# Antibody variants against TDRD12

The target is the putative ATP-dependent RNA helicase TDRD12 of Bombyx mori.

Target sequence: LSKPKICWSQNKNTVKLKILIAGIEDYKLKIEDRAVAFSANHCDVEYGFKLELYGVVDVNKSRHSNKGQYVLVTMTKLMCRNWLALT

Starting antibody Fv, numbered sequentially along each chain: VH: QVQLVQSGAEVKKPGASVKVSCKAFGYTFTGHWMHWVRQAPGQGLEWVGWINPNEGYTKYAQKFQGRVTMTRDTSISTAYMELSRLRSDDTAVYYCARWEEDWDFGAFDVWGQGTMVTVSS VL: DIQMTQSPSSVSASVGDRVTIACRASQDEKSYLNWYQQRPGKAPQLLIYASSSLQSGVPSRFSGSGSGTDFTLTINSLQPEDFATYYCQQAQWSPYTFGGGTKLEIK

Predicted starting complex, target first:
């Protein structure tokens, strides 16, 4: 199971995660209170990961989108403060 | 300066193919994704697809799937779009455009001058 | 695919006027919305990205606003070079789609 490259950024209200896989058609993404899980089958390679997050997110206000060059995950923090790390 | 220079106008008959080139100047060609956008006379802009010049991955709009092929030659910093089985409604100006992103906010910041492709019997 | 609806399809205005052009997305775009200007016979040029950020070199009389599904391009104190067609574009979901355009004509 291959782990895609990721990068992230934040402000006090949100954490944004880029999953650096280009051109995928389908993927599965699950956002939980303190975790995010990703899986996809792309070009005959199985990708996946699960991250245990530094802080708690509001699942109902968190979203994702396929930007073409990557999958963007935008998670709303439950507590409006900076995280010291992603995980 | 950053510039995209496209090949010249083409006149084709229905059923033929056309291959448009787009040469990049003034930036690292493999550092930005290249898109193709077309515009029929008097009409709006229509996205055709993109290519990752570094790895050659492509994605096409569904209406062009099966008829369009996007390629590149990194040794000469040039992207190509080939459209096959041409119809009269493929008559349009075809643009290449560089995709620039500020982390997650992307846009087409540089466009080629356009290549008119006319399909007539 | 996300549908982008621009209104009006055309507008006539005089030099010095204030013009507002609307763009509506079929889904929540947050702020992933761009505006382009296309002068007759020319390639499009980027005006605004991220809903409200002016591209380098764009005059301050241009402004963008909105988030979610409703977006607006405003041109204050219209100049002769502003008579062109304006396109919005969503940049959240591939495939990136354009609005149908708004043609701004001299009155």
């Amino acid at each position: 199971l291959s782990k895609p490259k990721i990068c992230w950024s934040q402000n006090k209200n949100t954490v944004k995660l880029k999953i650096l896989i280009a051109g995928i058609e389908d993927y599965k993404l699950k956002i939980e209170d303190r975790a995010v899980a990703f899986s996809a089958n792309h070009c005959d390679v199985e990708y996946g990961f699960k991250l245990e997050l530094y802080g708690v997110v509001d699942v109902n206000k968190s979203r994702h989108s396929n930007k073409g060059q990557y999958v963007l995950v935008t998670m709303t923090k439950l507590m409006c403060r900076n995280w010291l790390a992603l995980t | 300066q950053v510039q995209l220079v496209q090949s010249g106008a083409e006149v084709k008959k229905p059923g033929a193919s056309v291959k448009v080139s787009c040469k990049a100047f003034g930036y690292t060609f493999t550092g930005h994704w290249m898109h193709w956008v077309r515009q029929a006379p008097g009409q709006g802009l229509e996205w055709v697809g993109w290519i990752n010049p570094n790895e050659g991955y492509t994605k096409y709009a569904q209406k062009f799937q099966g008829r369009v092929t996007m390629t590149r030659d990194t040794s000469i910093s040039t992207a190509y779009m080939e459209l096959s089985r041409l119809r009269s409604d493929d008559t349009a100006v075809y643009y290449c455009a560089r995709w620039e992103e500020d982390w997650d906010f992307g846009a087409f910041d540089v466009w080629g001058q356009g290549t008119m492709v006319t399909v007539s019997s | 695919d996300i549908q982008m609806t621009q209104s009006p399809s055309s507008v006539s205005a005089s030099v010095g006027d204030r013009v507002t052009i609307a763009c509506r997305a079929s889904q929540d775009e947050k702020s992933y919305l761009n505006w382009y200007q296309q002068r007759p016979g020319k390639a499009p040029q980027l005006l605004i990205y991220a809903s409200s950020s002016l591209q380098s070199g764009v005059p301050s009389r241009f402004s963008g606003s909105g988030s979610g599904t409703d977006f607006t391009l405003t041109i204050n104190s219209l100049q002769p070079e502003d008579f062109a067609t304006y396109y919005c574009q969503q940049a959240q979901w591939s495939p990136y789609t354009f609005g149908g355009g708004t043609k701004l004509e001299i009155k």

Every structure and binding outcome here comes from prediction, not measurement.

## Heavy-chain Asp104Tyr and light-chain Gln92Asn

In the starting template, heavy-chain Asp104 in CDR-H3 forms a salt bridge with target Lys16 and contacts Lys67 and Leu72. Light-chain Gln92 in CDR-L3 grazes target Ser65, Asn66 and Lys67. What happens when they become tyrosine and asparagine, respectively?

The design is a poorer predicted binder, and the model cannot place it reliably. Losing the charge pair may be responsible, but neither mutation is tested alone.

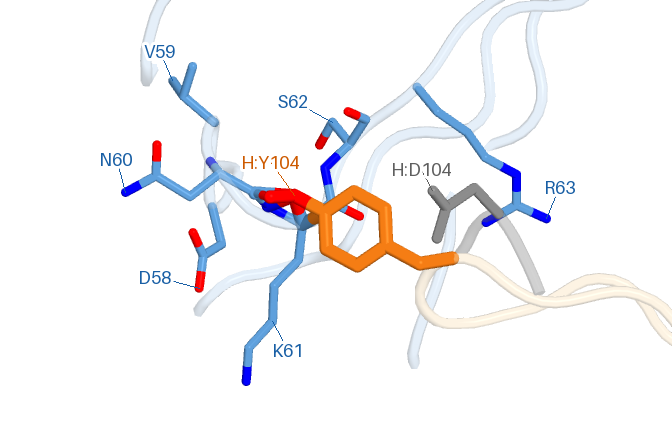
Heavy-chain Asp104Tyr, with the old binder overlaid on the new pose: old side chain gray, new orange, target Asp58 to Arg63 blue. Only one of the repeated predictions is pictured each time, with dashes for its possible hydrogen bonds; some don't hold up in repeat predictions, and the text doesn't count them.

## Light-chain Gln92Glu and Ser94Gln

Light-chain Ser94 shares a backbone hydrogen bond with target Asn66. What if it becomes glutamine while nearby Gln92 becomes glutamate?

The modelled interaction hardly changes, so the template stays. Glu92 gains a salt bridge to target Arg63 and a hydrogen bond to Ser65. Light-chain Gln94 keeps the backbone bond. Heavy-chain Asp104 loses its backbone bond to target Lys67, perhaps offsetting the gains.

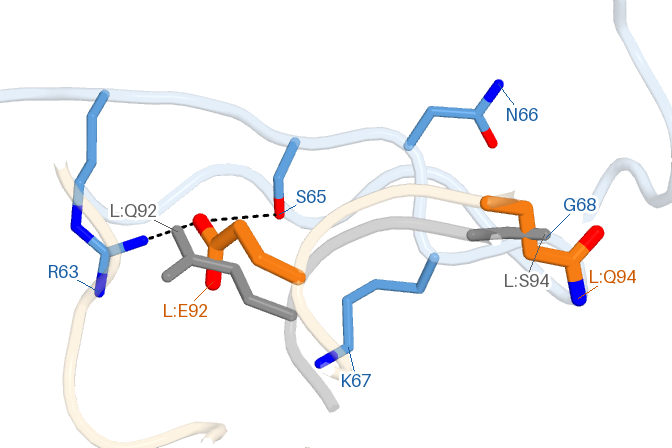
Light-chain Gln92Glu and Ser94Gln beside target Arg63 and Ser65 to Gly68.

## Light-chain Gln92Ala

Does trimming the lightly engaged Gln92 to alanine matter?

The calculation has no preference, and the template stands. Ala92 makes a backbone hydrogen bond to target Ser65, while heavy-chain Lys59 loses its salt bridge to target Glu25. The glutamine side chain apparently contributes little.

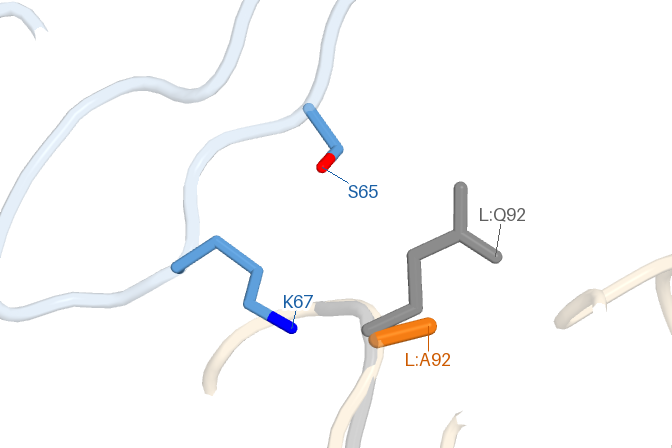
Light-chain Gln92Ala with target Ser65 and Lys67.

## Light-chain Lys30Ser and Gln92Asp

Light-chain Lys30 in CDR-L1 rests against target Arg63. What follows from serine here, together with aspartate in place of Gln92?

By the model, this design is far more likely to bind, and it becomes the template. Asp92 forms salt bridges with target Arg63 and Lys67 and hydrogen-bonds to Ser65. Light-chain Ser30 only brushes Arg63, and light-chain Tyr32 now meets Lys67. Removing a positive charge and adding a negative one plausibly suits this basic patch, though the credit cannot be divided.

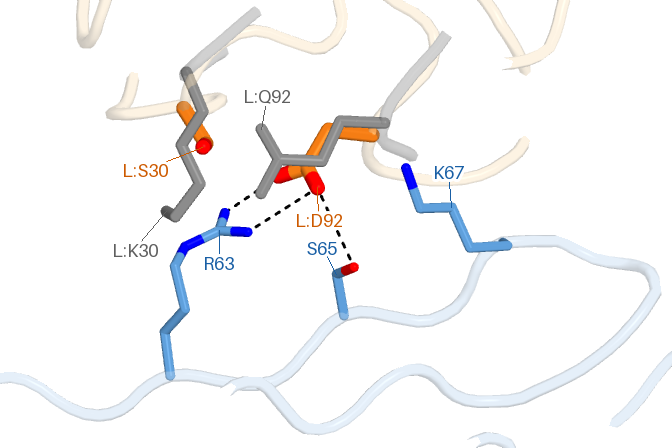
Light-chain Lys30Ser and Gln92Asp with target Arg63, Ser65 and Lys67.

## Light-chain Ala91Phe

Light-chain Ala91 in CDR-L3 hydrogen-bonds through its backbone to target Lys67. How does phenylalanine compare?

Predicted binding is about level, so the template keeps alanine. The backbone bond persists, and the ring finds no new target contact.

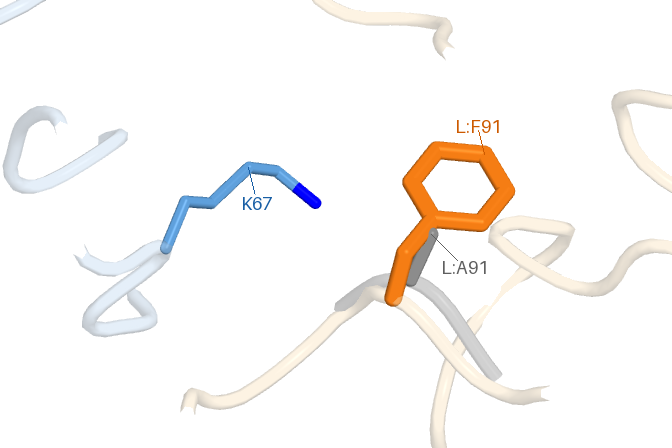
Light-chain Ala91Phe beside target Lys67.

## Light-chain Ala91Trp

What about tryptophan at the same position, next to target Lys67?

The modelled interaction gets weaker. The backbone bond survives, but light-chain Tyr32 loses contact with Lys67 and several heavy-chain contacts shift. The double ring may be bulky enough to displace its neighbors.

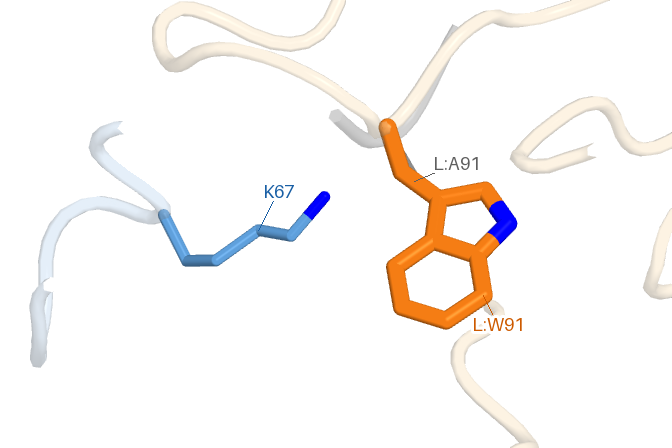
Light-chain Ala91Trp beside target Lys67.

## Light-chain Ala91Tyr

And if tyrosine replaces Ala91 beside target Lys67?

The calculation favors this design, making it the template. Tyr91 retains the backbone bond, and light-chain Asp28 gains a salt bridge to target Arg63. Comparison with phenylalanine suggests that the hydroxyl matters, although no direct target contact shows how.

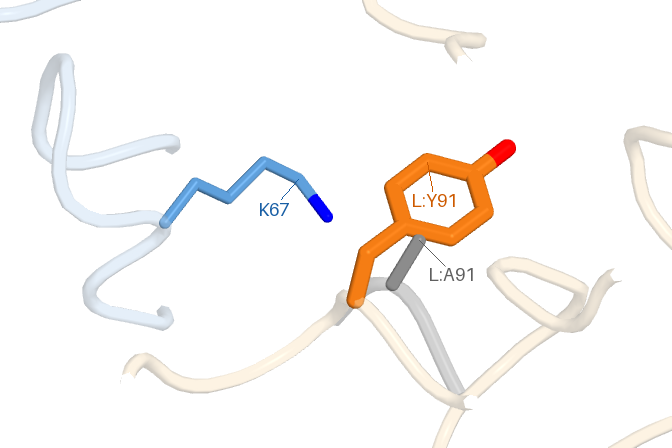
Light-chain Ala91Tyr beside target Lys67.

## Light-chain Glu29Leu

Light-chain Glu29 in CDR-L1 scarcely reaches target Arg63. What does leucine do here?

The design is about as likely to bind, by the model, and is not kept. Leu29 is equally peripheral, and light-chain Asp28 loses its salt bridge to Arg63, suggesting that this pair is dispensable.

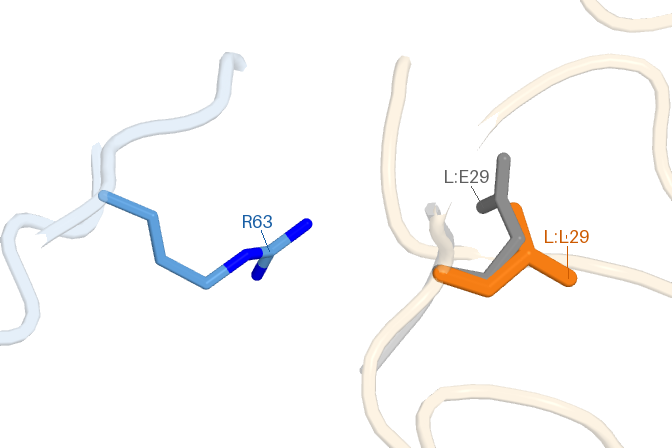
Light-chain Glu29Leu near target Arg63.

## Light-chain Glu29Met

How does flexible methionine fare in place of the same glutamate?

The prediction is essentially unchanged, and the template stays. Met29 only skims target Arg63, the light-chain Asp28 salt bridge again disappears, and some packing shifts elsewhere. Position 29 seems not to need a charge.

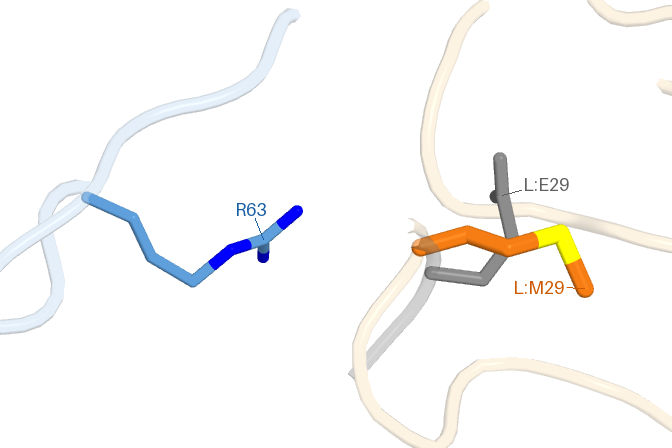
Light-chain Glu29Met near target Arg63.

## Heavy-chain Trp50Leu

Heavy-chain Trp50 in CDR-H2 lies against Gly23 in a target loop. What is the effect of the smaller leucine?

This mutation is disfavored by the calculation. Leu50 has no lasting target contact. Heavy-chain Tyr57 picks up Gly23, but heavy-chain Trp33 loses its packing with target Ala22, and heavy-chain Lys59 its salt bridge to target Glu25. A broad ring probably covers the exposed glycine backbone better and supports the surrounding contacts.

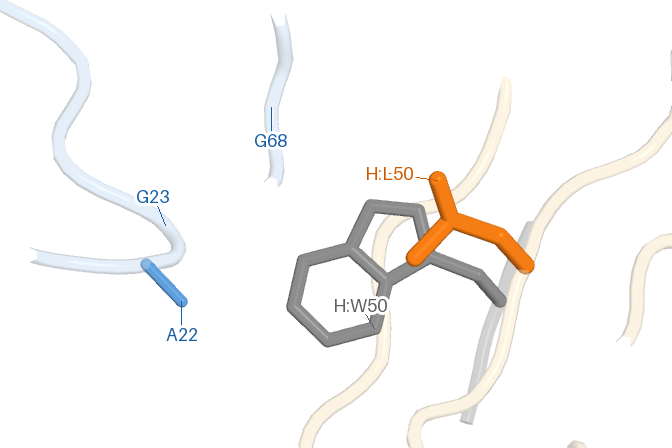
Heavy-chain Trp50Leu with target Ala22, Gly23 and Gly68.

## Light-chain Glu29Ile

What if Glu29, at the fringe of target Arg63, becomes isoleucine?

The result is a slightly better predicted binder and the new template. Like leucine and methionine, Ile29 hardly touches Arg63, and the light-chain Asp28 salt bridge is lost. The contacts do not explain the small gain; branching near the backbone might help shape the loop.

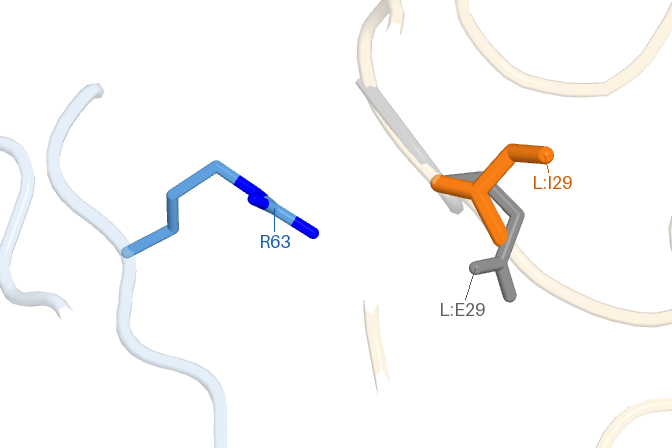
Light-chain Glu29Ile near target Arg63.

## Heavy-chain Trp103Asp and light-chain Asp92Ser

Heavy-chain Trp103 in CDR-H3 covers target strand residues Cys7, Trp8, Ser9, Lys16 and Lys18. Light-chain Asp92 pairs with target Arg63 and Lys67. What comes of aspartate at 103 and serine at 92?

The modelled interaction gets much weaker. Asp103 forms a salt bridge with target Lys18, but the broad packing is gone. Ser92 keeps a backbone bond to target Ser65 and neither salt bridge. One new charge pair apparently cannot repay these losses, though each mutation's share is unknown.

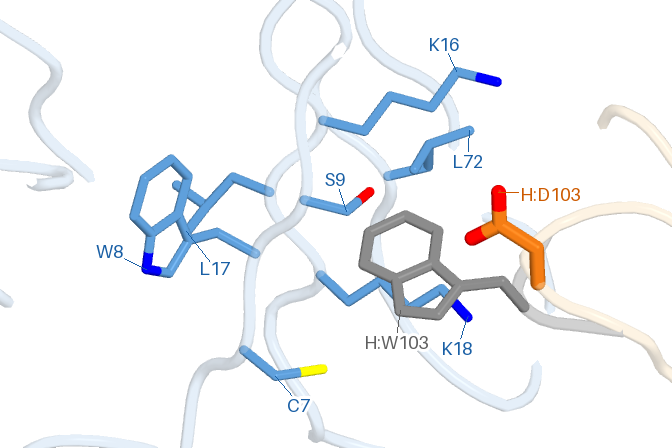
Heavy-chain Trp103Asp with target Cys7 to Ser9, Lys16 to Lys18 and Leu72.

## Heavy-chain Glu101Thr

Heavy-chain Glu101 in CDR-H3 leans on target Tyr70 and hydrogen-bonds to it. How does the shorter, neutral threonine compare?

The model finds this design far less likely to bind. Thr101 still bonds to Tyr70 but packs against target Gln69 instead. Heavy-chain Trp103 loses its backbone bond to target Lys18, and heavy-chain Asp104 leaves target Leu72. Glutamate may therefore help position the whole loop.

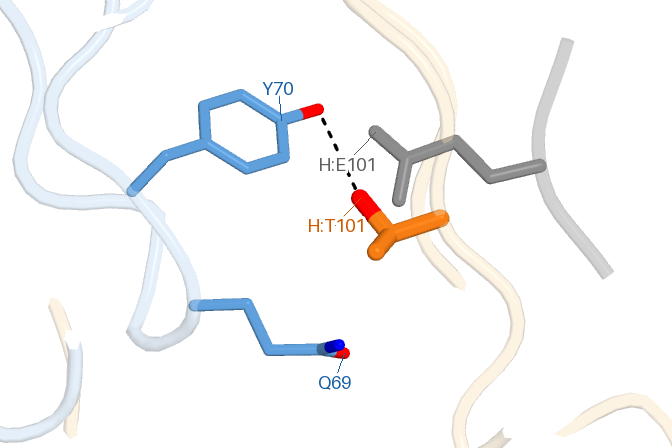
Heavy-chain Glu101Thr with target Gln69 and Tyr70.

## Light-chain Tyr32Asp and Trp93His

Light-chain Tyr32 sits against target Lys67 and Leu72, and light-chain Trp93 against target Tyr27, Ser65 and Asn66. What happens with aspartate and histidine, respectively?

The calculation strongly disfavors the pair. Asp32 trades its packing for a salt bridge to target Lys67, His93 retains only target Ser65, and CDR-H3 contacts rearrange. Lost aromatic surface is a likely cause, but neither mutation can be singled out.

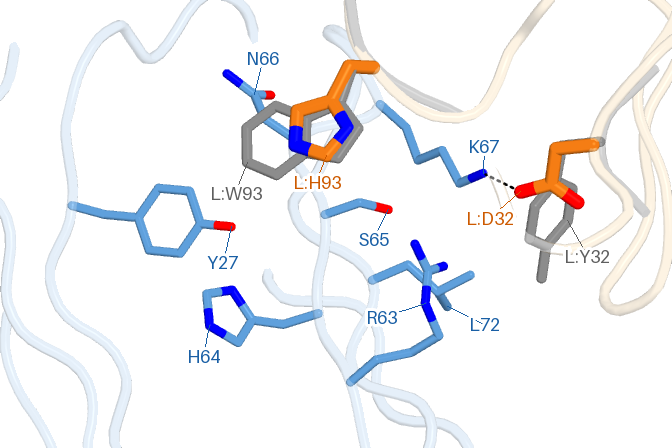
Light-chain Tyr32Asp and Trp93His with target Tyr27, Arg63 to Lys67 and Leu72.

## The resulting design and the target's preferences

The best design carries light-chain Glu29Ile, Lys30Ser, Ala91Tyr and Gln92Asp. It is a far better predicted binder than the start, with a confidently modelled interface.

Its sequence: VH: QVQLVQSGAEVKKPGASVKVSCKAFGYTFTGHWMHWVRQAPGQGLEWVGWINPNEGYTKYAQKFQGRVTMTRDTSISTAYMELSRLRSDDTAVYYCARWEEDWDFGAFDVWGQGTMVTVSS VL: DIQMTQSPSSVSASVGDRVTIACRASQDISSYLNWYQQRPGKAPQLLIYASSSLQSGVPSRFSGSGSGTDFTLTINSLQPEDFATYYCQQYDWSPYTFGGGTKLEIK

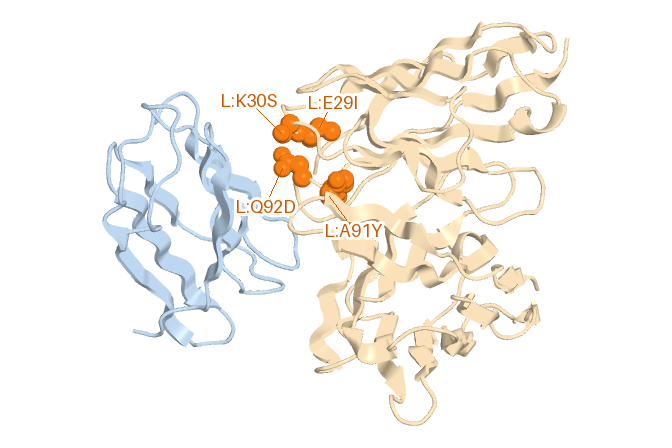
The whole final complex, with the target pale blue, the binder pale orange and mutated side chains as orange spheres.

On the light chain, the predictions favor Asp92 together with neutral Ser30 facing the target's basic patch at Arg63 and Lys67. They prefer tyrosine at light-chain 91 and, slightly, isoleucine at 29, with Tyr32 and Trp93 retained for aromatic packing.

On the heavy chain, they favor Trp50 against target Gly23 and Glu101 against target Tyr70. Paired mutations also suggest keeping heavy-chain Trp103 across the target's strands and heavy-chain Asp104 opposite target Lys16.

The predictions argue against tryptophan at light-chain 91, leucine at heavy-chain 50 and threonine at heavy-chain 101. They also caution against trading aromatic packing for charge: both designs that replace a contacting ring with aspartate gain a salt bridge there, yet are far poorer predicted binders.